The starting design was a nanobody of 112 residues, modelled against a mostly helical patch on a GNAT-family acetyltransferase from Polaribacter. The target sequence may represent one domain of that protein, and residues are numbered sequentially along each chain.

Target: MKIRLSKIEDIPEIMIIINDAKTYLASLKIDQWQNGYPNAEQVENDINNGESYVVVNDENQIMATSMFTLRKEPTYKEVIDGNWVISEDDIYGVIHRMAIKKEHRKLGLATLLFDEFHQQLKKKTYKV

Starting nanobody: EVQLVESGGGLVQAGGSLRLSCVASGINANLENVAWYRQPPGNERDWVATIYEDYKYYADSVKGRFTVSRDNAKNTLYLQMNSLEPEDTATYYCWDVYRNIWGQGTLVTVSS

Structure prediction before any mutation:
């Protein structure tokens, strides 16, 4: 399993994962993501900004997706919109729109993404 | 149960045009999330274009020359290929992303 930046060609597979997550949340009576968001345009924007990531298996099949970016400070909207914020010294990482392909998947893929993003944060903080 | 069949390939001179079709058959067949890929001789399969709902995406190498479209009444995906170059020579496949189903492919040969 490896994590890479998303490509435009990944959008169809990413949207399958996101739409499955929307259906799962609806089945739990959770209102999150039930108003058409996230949509393909949002994913495309994340990709174009270099902030969209996927977890792929050895066959390059997409298993999970997430947005991740570095900020000097998270915005108020990022904090209140249910994003995850991690920090190291003066740099903050914002994690948003995380979705895992299988409904009953344990914390393995979510943990993998979180650990990778934390390592990226540490790398940028201590690059010199 | 769902099958995809590509057609419209052939031999064309550089600068020419071709229109490929991908017809989906089977119960509840639809083409809401379908991509075109191509495999040049002796090479790996490359992404060409995707239609997802009302969004259309193109590889940089074909942008401005190729256009993807869909006719839902006919369950048909089209790839209009203009200003063809010898580098466009490949077997072209359609892929139903939701069902993970590939067509058999249609050969396009572009001569210089």

All structures and outcomes described here came from computation, and none was checked by experiment.

The nanobody lay along the target helix running from I8 to N19. Its N33, in CDR1, packed on target P12 and hydrogen-bonded to that residue's backbone. In CDR2, T50 also rested on P12, while Y52 covered target P12, M15 and A40 and hydrogen-bonded to N19. Binder Y55 lay on target A40, and binder Y57 on target I8 and I11. From CDR3, W95 met target E13, V97 met P12 and E13, and Y98 met I16. The framework residue W47 sat against target E9.

Trial 1 made the change N33F, and the result was a large predicted loss. The asparagine's hydrogen bond to the backbone of target P12 was one that a phenylalanine side chain could not make, and the ring needed much more room. With no reliable pose for the variant, crowding and the missing bond were both possible causes.

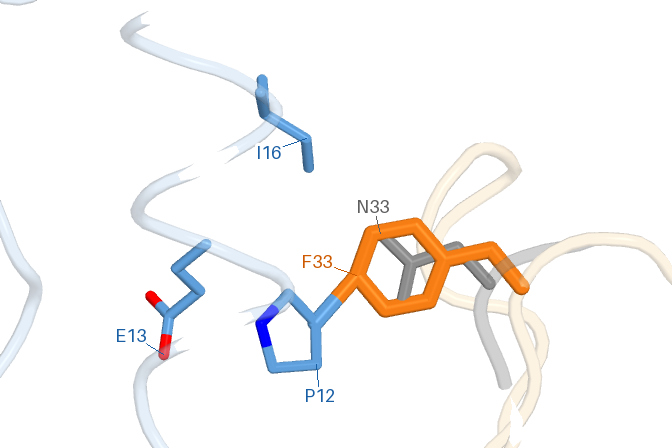
N33F near target P12, E13 and I16, with the old side chain in gray, the new one in orange and the target's residues in blue. Dashes in these pictures mark polar contacts in a single prediction; a bond that most other predictions lack is treated as absent in the text.

In trial 2, Y52Q brought a large predicted loss. The tyrosine had laid its ring over target P12, M15 and A40 while hydrogen-bonding to N19. Glutamine can form hydrogen bonds, but it has no broad, flat face to cover nonpolar neighbours. That may be why the variant could not be placed with confidence.

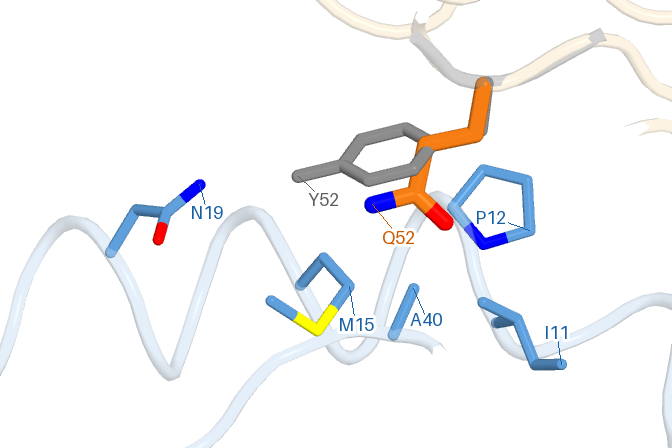
Y52Q laid onto the earlier design's pose, with target I11, P12, M15, N19 and A40.

Trial 3 combined N33I+T50M+V97I, for a large predicted loss. All the original residues had touched target P12, and V97 had also reached E13. The replacements added hydrophobic bulk around the same proline and may have overfilled the space. The pose was uncertain, however, and no single change could be blamed.

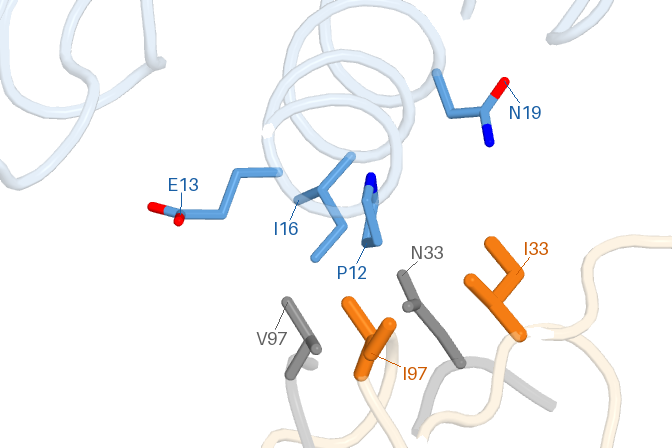
V97I and N33I beside target P12, E13, I16 and N19.

A large predicted loss followed Y52E+Y55L+Y57K in trial 4. These CDR2 tyrosines had together covered target I8, I11, P12, M15 and A40. Removing their rings and putting charges at binder positions 52 and 57 plausibly suited that nonpolar surface poorly, though no dependable complex emerged to show it.

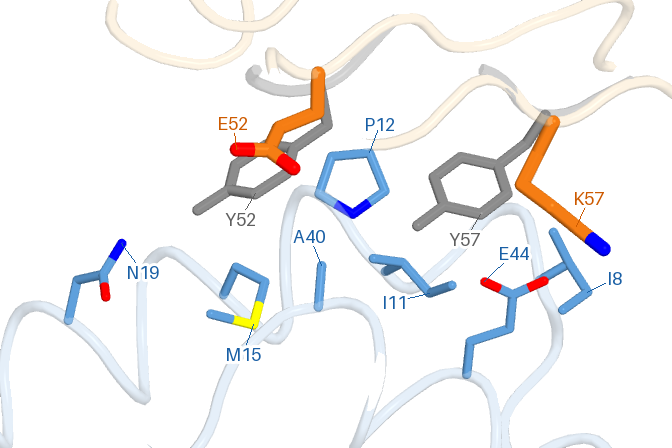
Y52E and Y57K laid onto the earlier design's pose, with target I8, I11, P12, M15, N19, A40 and E44.

Trial 5, Y52A+Y55S+Y57K, ended in a large predicted loss and an unresolved binding mode. Alanine and serine offered far less surface than the tyrosines that had rested on target P12, M15 and A40, and alanine could not hydrogen-bond to N19. The lysine's share could not be separated from theirs.

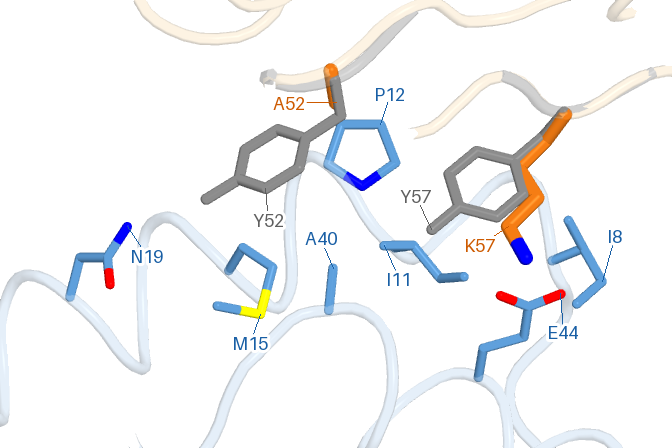
Y57K and Y52A laid onto the earlier design's pose, with target I8, I11, P12, M15, N19, A40 and E44.

Trial 6 changed only Y57V and gave a large predicted loss. The tyrosine had packed on target I8 and I11, which might seem natural partners for valine. But valine is short and branches close to the backbone, so it may have lacked the reach and breadth to cover them. Its actual placement remained unclear.

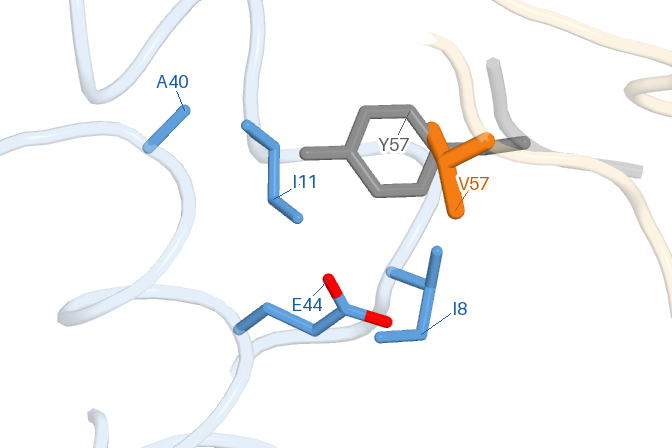
Y57V with target I8, I11, A40 and E44.

For Y98W, in trial 7, the prediction was a large loss. Binder Y98 had rested on target I16, and tryptophan kept the aromatic character while widening the ring. The extra bulk may not have fitted there, although the variant yielded no trustworthy pose in which to look for a clash.

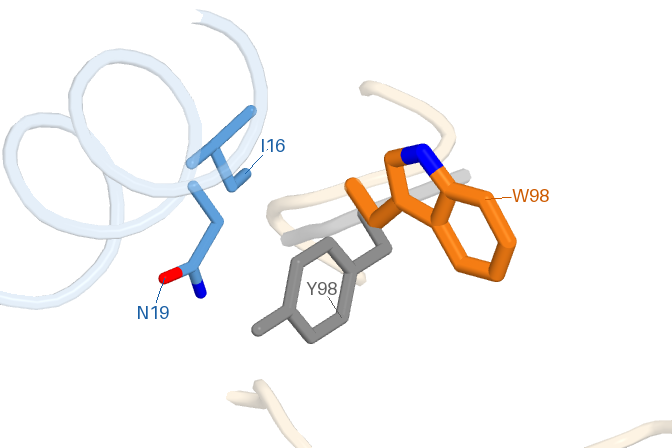
Y98W next to target I16 and N19.

Trial 8 introduced T50Y, at a large predicted loss. Threonine had fitted directly against target P12, and a tyrosine there would need considerably more space. The variant did not settle convincingly on the target, perhaps because the ring held the two surfaces apart.

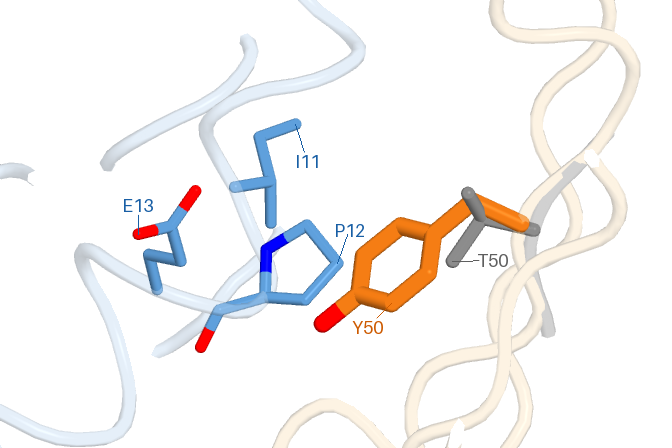
T50Y laid onto the earlier design's pose, with target I11, P12 and E13.

In trial 9, N33A produced a predicted gain. Alanine gave up the hydrogen bond to the backbone of target P12 and only grazed that residue, so the contacts alone did not explain the improvement. Read alongside N33F, the result suggested that the bond was dispensable and that a small side chain let the helix sit more comfortably. N33A was carried forward.

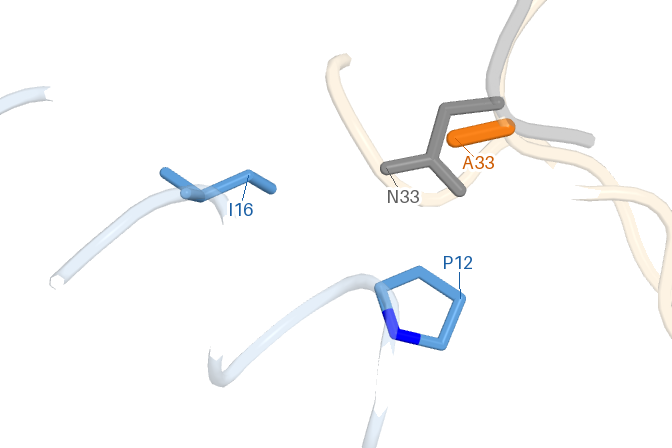
N33A beside target P12 and I16.

Trial 10 added V97A and gave a further predicted gain. Valine had packed on target P12 and E13, whereas alanine lightly brushed P12 and I16. Again the direct contact became lighter, and a better fit for the surrounding residues was a possible explanation. The best design so far now carried N33A+V97A. In it, binder Y57 also reached target E44, and binder Y55 touched target E41.

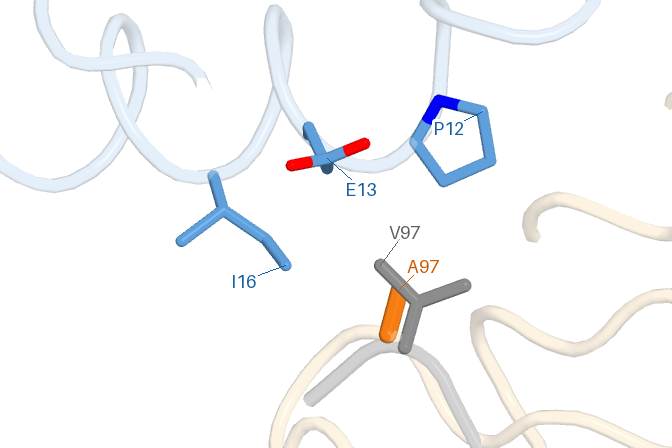
V97A with target P12, E13 and I16.

Y57H, in trial 11, led to a large predicted loss. Tyrosine had packed on target I8, I11 and E44. Histidine stayed on I8 and formed a hydrogen bond to E44, but no longer covered I11. Together with Y57V, this suggested that binder position 57 needed a large ring spanning both isoleucines, and that a polar bond was not enough to replace that coverage.

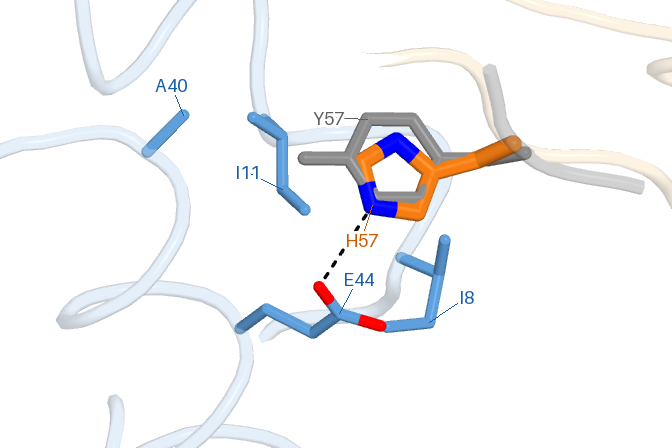
Y57H among target I8, I11, A40 and E44.

Trial 12 tested Y55N, and the prediction was essentially unchanged. The tyrosine's packing on target A40 and E41 gave way to a hydrogen bond from asparagine to E41. The exchange appeared roughly even, implying that a ring was not essential at this position. The best design so far kept Y55.

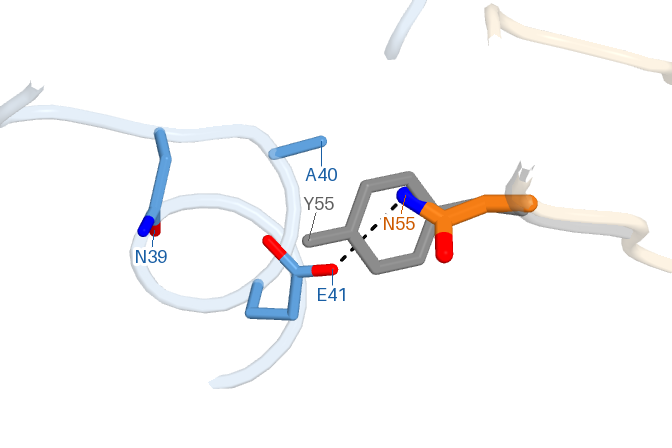
Y55N near target N39, A40 and E41.

With Y52I, trial 13 recorded a predicted loss. Isoleucine still packed on target M15, but the contacts with P12 and A40 disappeared, as did the hydrogen bond to N19. A new hydrogen bond from binder Y55 to target N39 did not make up the difference. Since neither polar glutamine nor hydrophobic isoleucine had matched it, tyrosine seemed to suit position 52 by supplying a broad ring and a polar tip together.

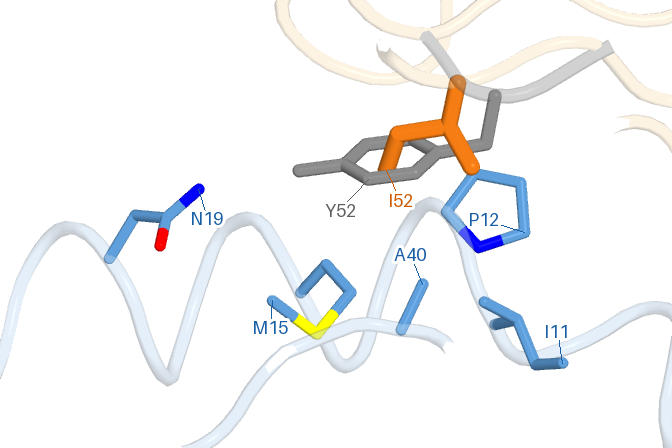
Y52I with target I11, P12, M15, N19 and A40.

Trial 14, T50S, gave neither a clear predicted gain nor a loss. Without threonine's methyl group, serine made only slight contact with target P12. Elsewhere, binder A33 came to pack on target I16, while binder Y57 lost its packing on target E44. Position 50 thus appeared to accept a smaller residue far more readily than a bulky one, and T50 was retained.

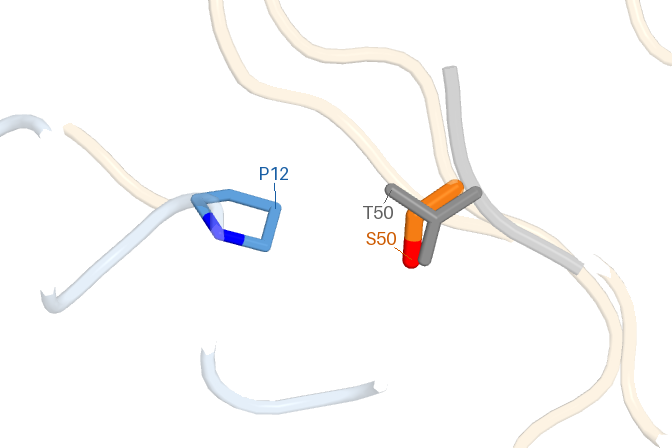
T50S against target P12.

Trial 15 joined Y52N+Y57L+Y98A, and the predicted loss was large. It removed the rings that had covered target P12, M15 and A40 from position 52, I8, I11 and E44 from position 57, and I16 from position 98. No credible pose was found. The result agreed with the earlier single changes at 52 and 57 but said little about Y98A itself.

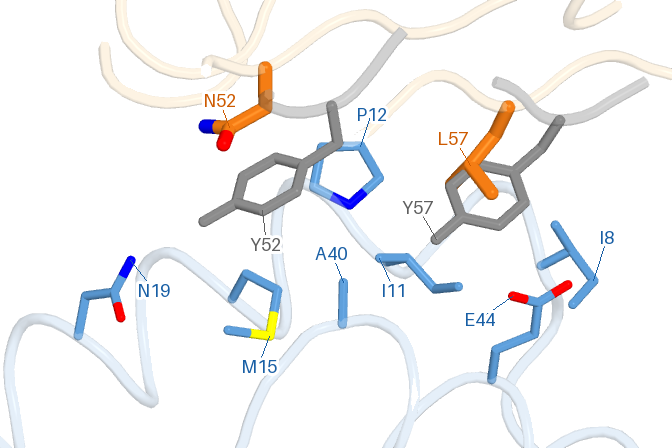
Y57L and Y52N with target I8, I11, P12, M15, N19, A40 and E44.

In trial 16, Y52T+Y55R+Y98H came out as a large predicted loss, with the arrangement of the complex left in doubt. Arginine might have complemented target E41, which Y55 had touched, and histidine still offered a ring for target I16. Threonine, though, was probably too short to span P12, M15 and A40 and reach N19. It was a reasonable suspect, but the trial did not isolate it.

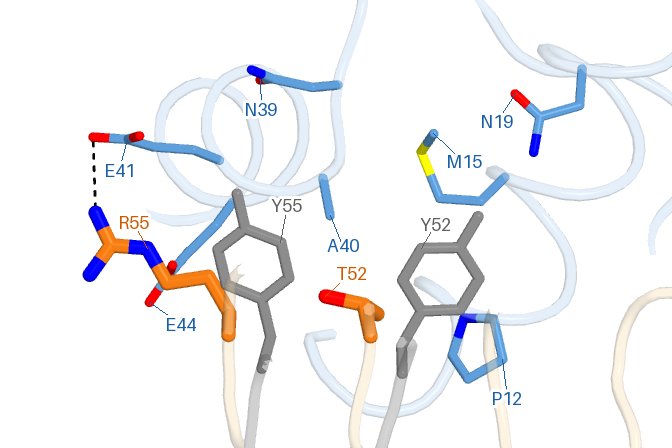
Y52T and Y55R with target P12, M15, N19, N39, A40, E41 and E44.

Trial 17 made Y55E, which caused a large predicted loss. Binder Y55 had lain on target A40 and E41, with E44 nearby, so the change brought a negative charge toward an already acidic spot. Repulsion would explain why neutral asparagine was tolerated and glutamate was not, though there was no firm pose to confirm it.

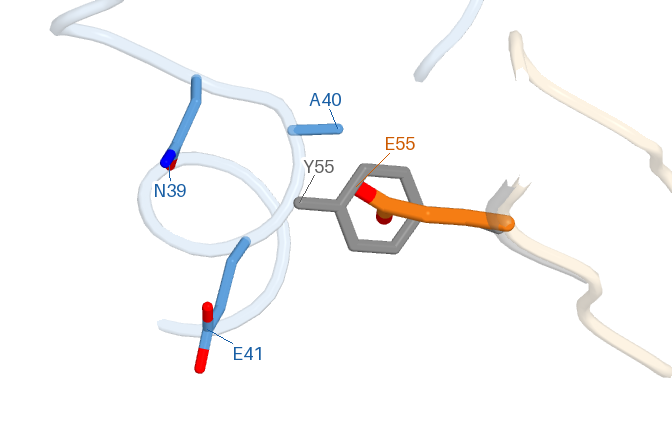
Y55E laid onto the earlier design's pose, with target N39, A40 and E41.

Trial 18 combined Y57W+Y98H+N100Y and yielded a predicted gain. Tryptophan kept the tyrosine's packing on target I8, I11 and E44, extended it to A40, and hydrogen-bonded to E44. It thus made a polar contact as H57 had, without uncovering I11. Binder H98 rested on target I16, as Y98 had done.

At binder position 100 in CDR3, asparagine had only skimmed target Q61. The longer tyrosine packed on target E13 and Q61 and hydrogen-bonded to E13 and K101, as suits a hydroxyl that can both donate and accept. The new contacts at 57 and 100 were plausible sources of the gain, but no change could be credited separately, and all were kept.

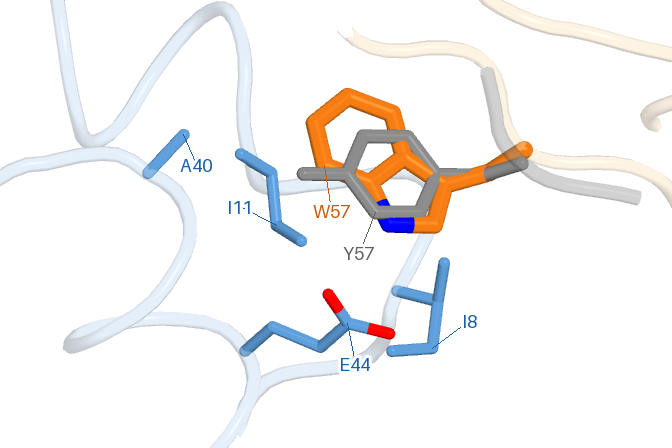
Y57W with target I8, I11, A40 and E44.

The best design overall was that of trial 18, carrying N33A+Y57W+V97A+Y98H+N100Y. It represented a large predicted gain over the start, with moderate confidence in the modelled interface.

Final nanobody: EVQLVESGGGLVQAGGSLRLSCVASGINANLEAVAWYRQPPGNERDWVATIYEDYKWYADSVKGRFTVSRDNAKNTLYLQMNSLEPEDTATYYCWDAHRYIWGQGTLVTVSS

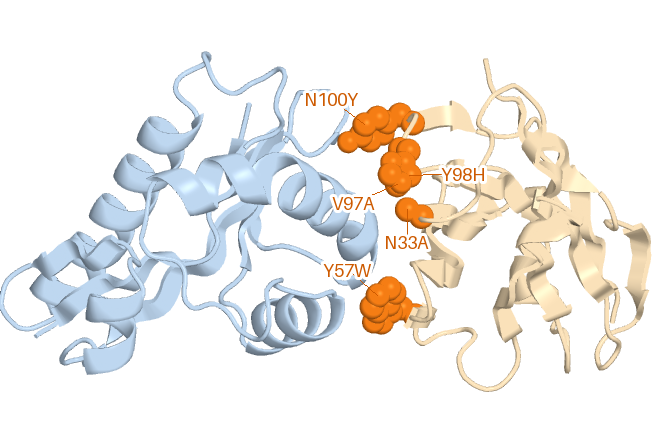
The whole final complex, with the target in pale blue, the binder in pale orange and the side chains that differ from the start as orange spheres.

For this target, the predictions favored broad aromatic cover over the nonpolar patch formed by I8, I11, P12, M15 and A40. Binder position 52 did best as tyrosine, which also reached target N19. Position 57 called for a large ring, either tyrosine or the tryptophan of the final combination. Close to target P12, the preference was for small side chains: alanine at binder positions 33 and 97, and threonine or serine at 50.

Around that core, binder W47 lay on target I8 and E9, and binder W95 on E13, though neither was varied. Position 55 accepted neutral tyrosine or asparagine, and position 98 held tyrosine or histidine against target I16. Tyrosine at 100 extended the interface to target E13, Q61 and K101, with its support coming only from a combined change. The predictions argued against bulky residues at 33 and 50, smaller replacements for the rings at 52 and 57, tryptophan at 98, and a negative charge at 55 beside target E41.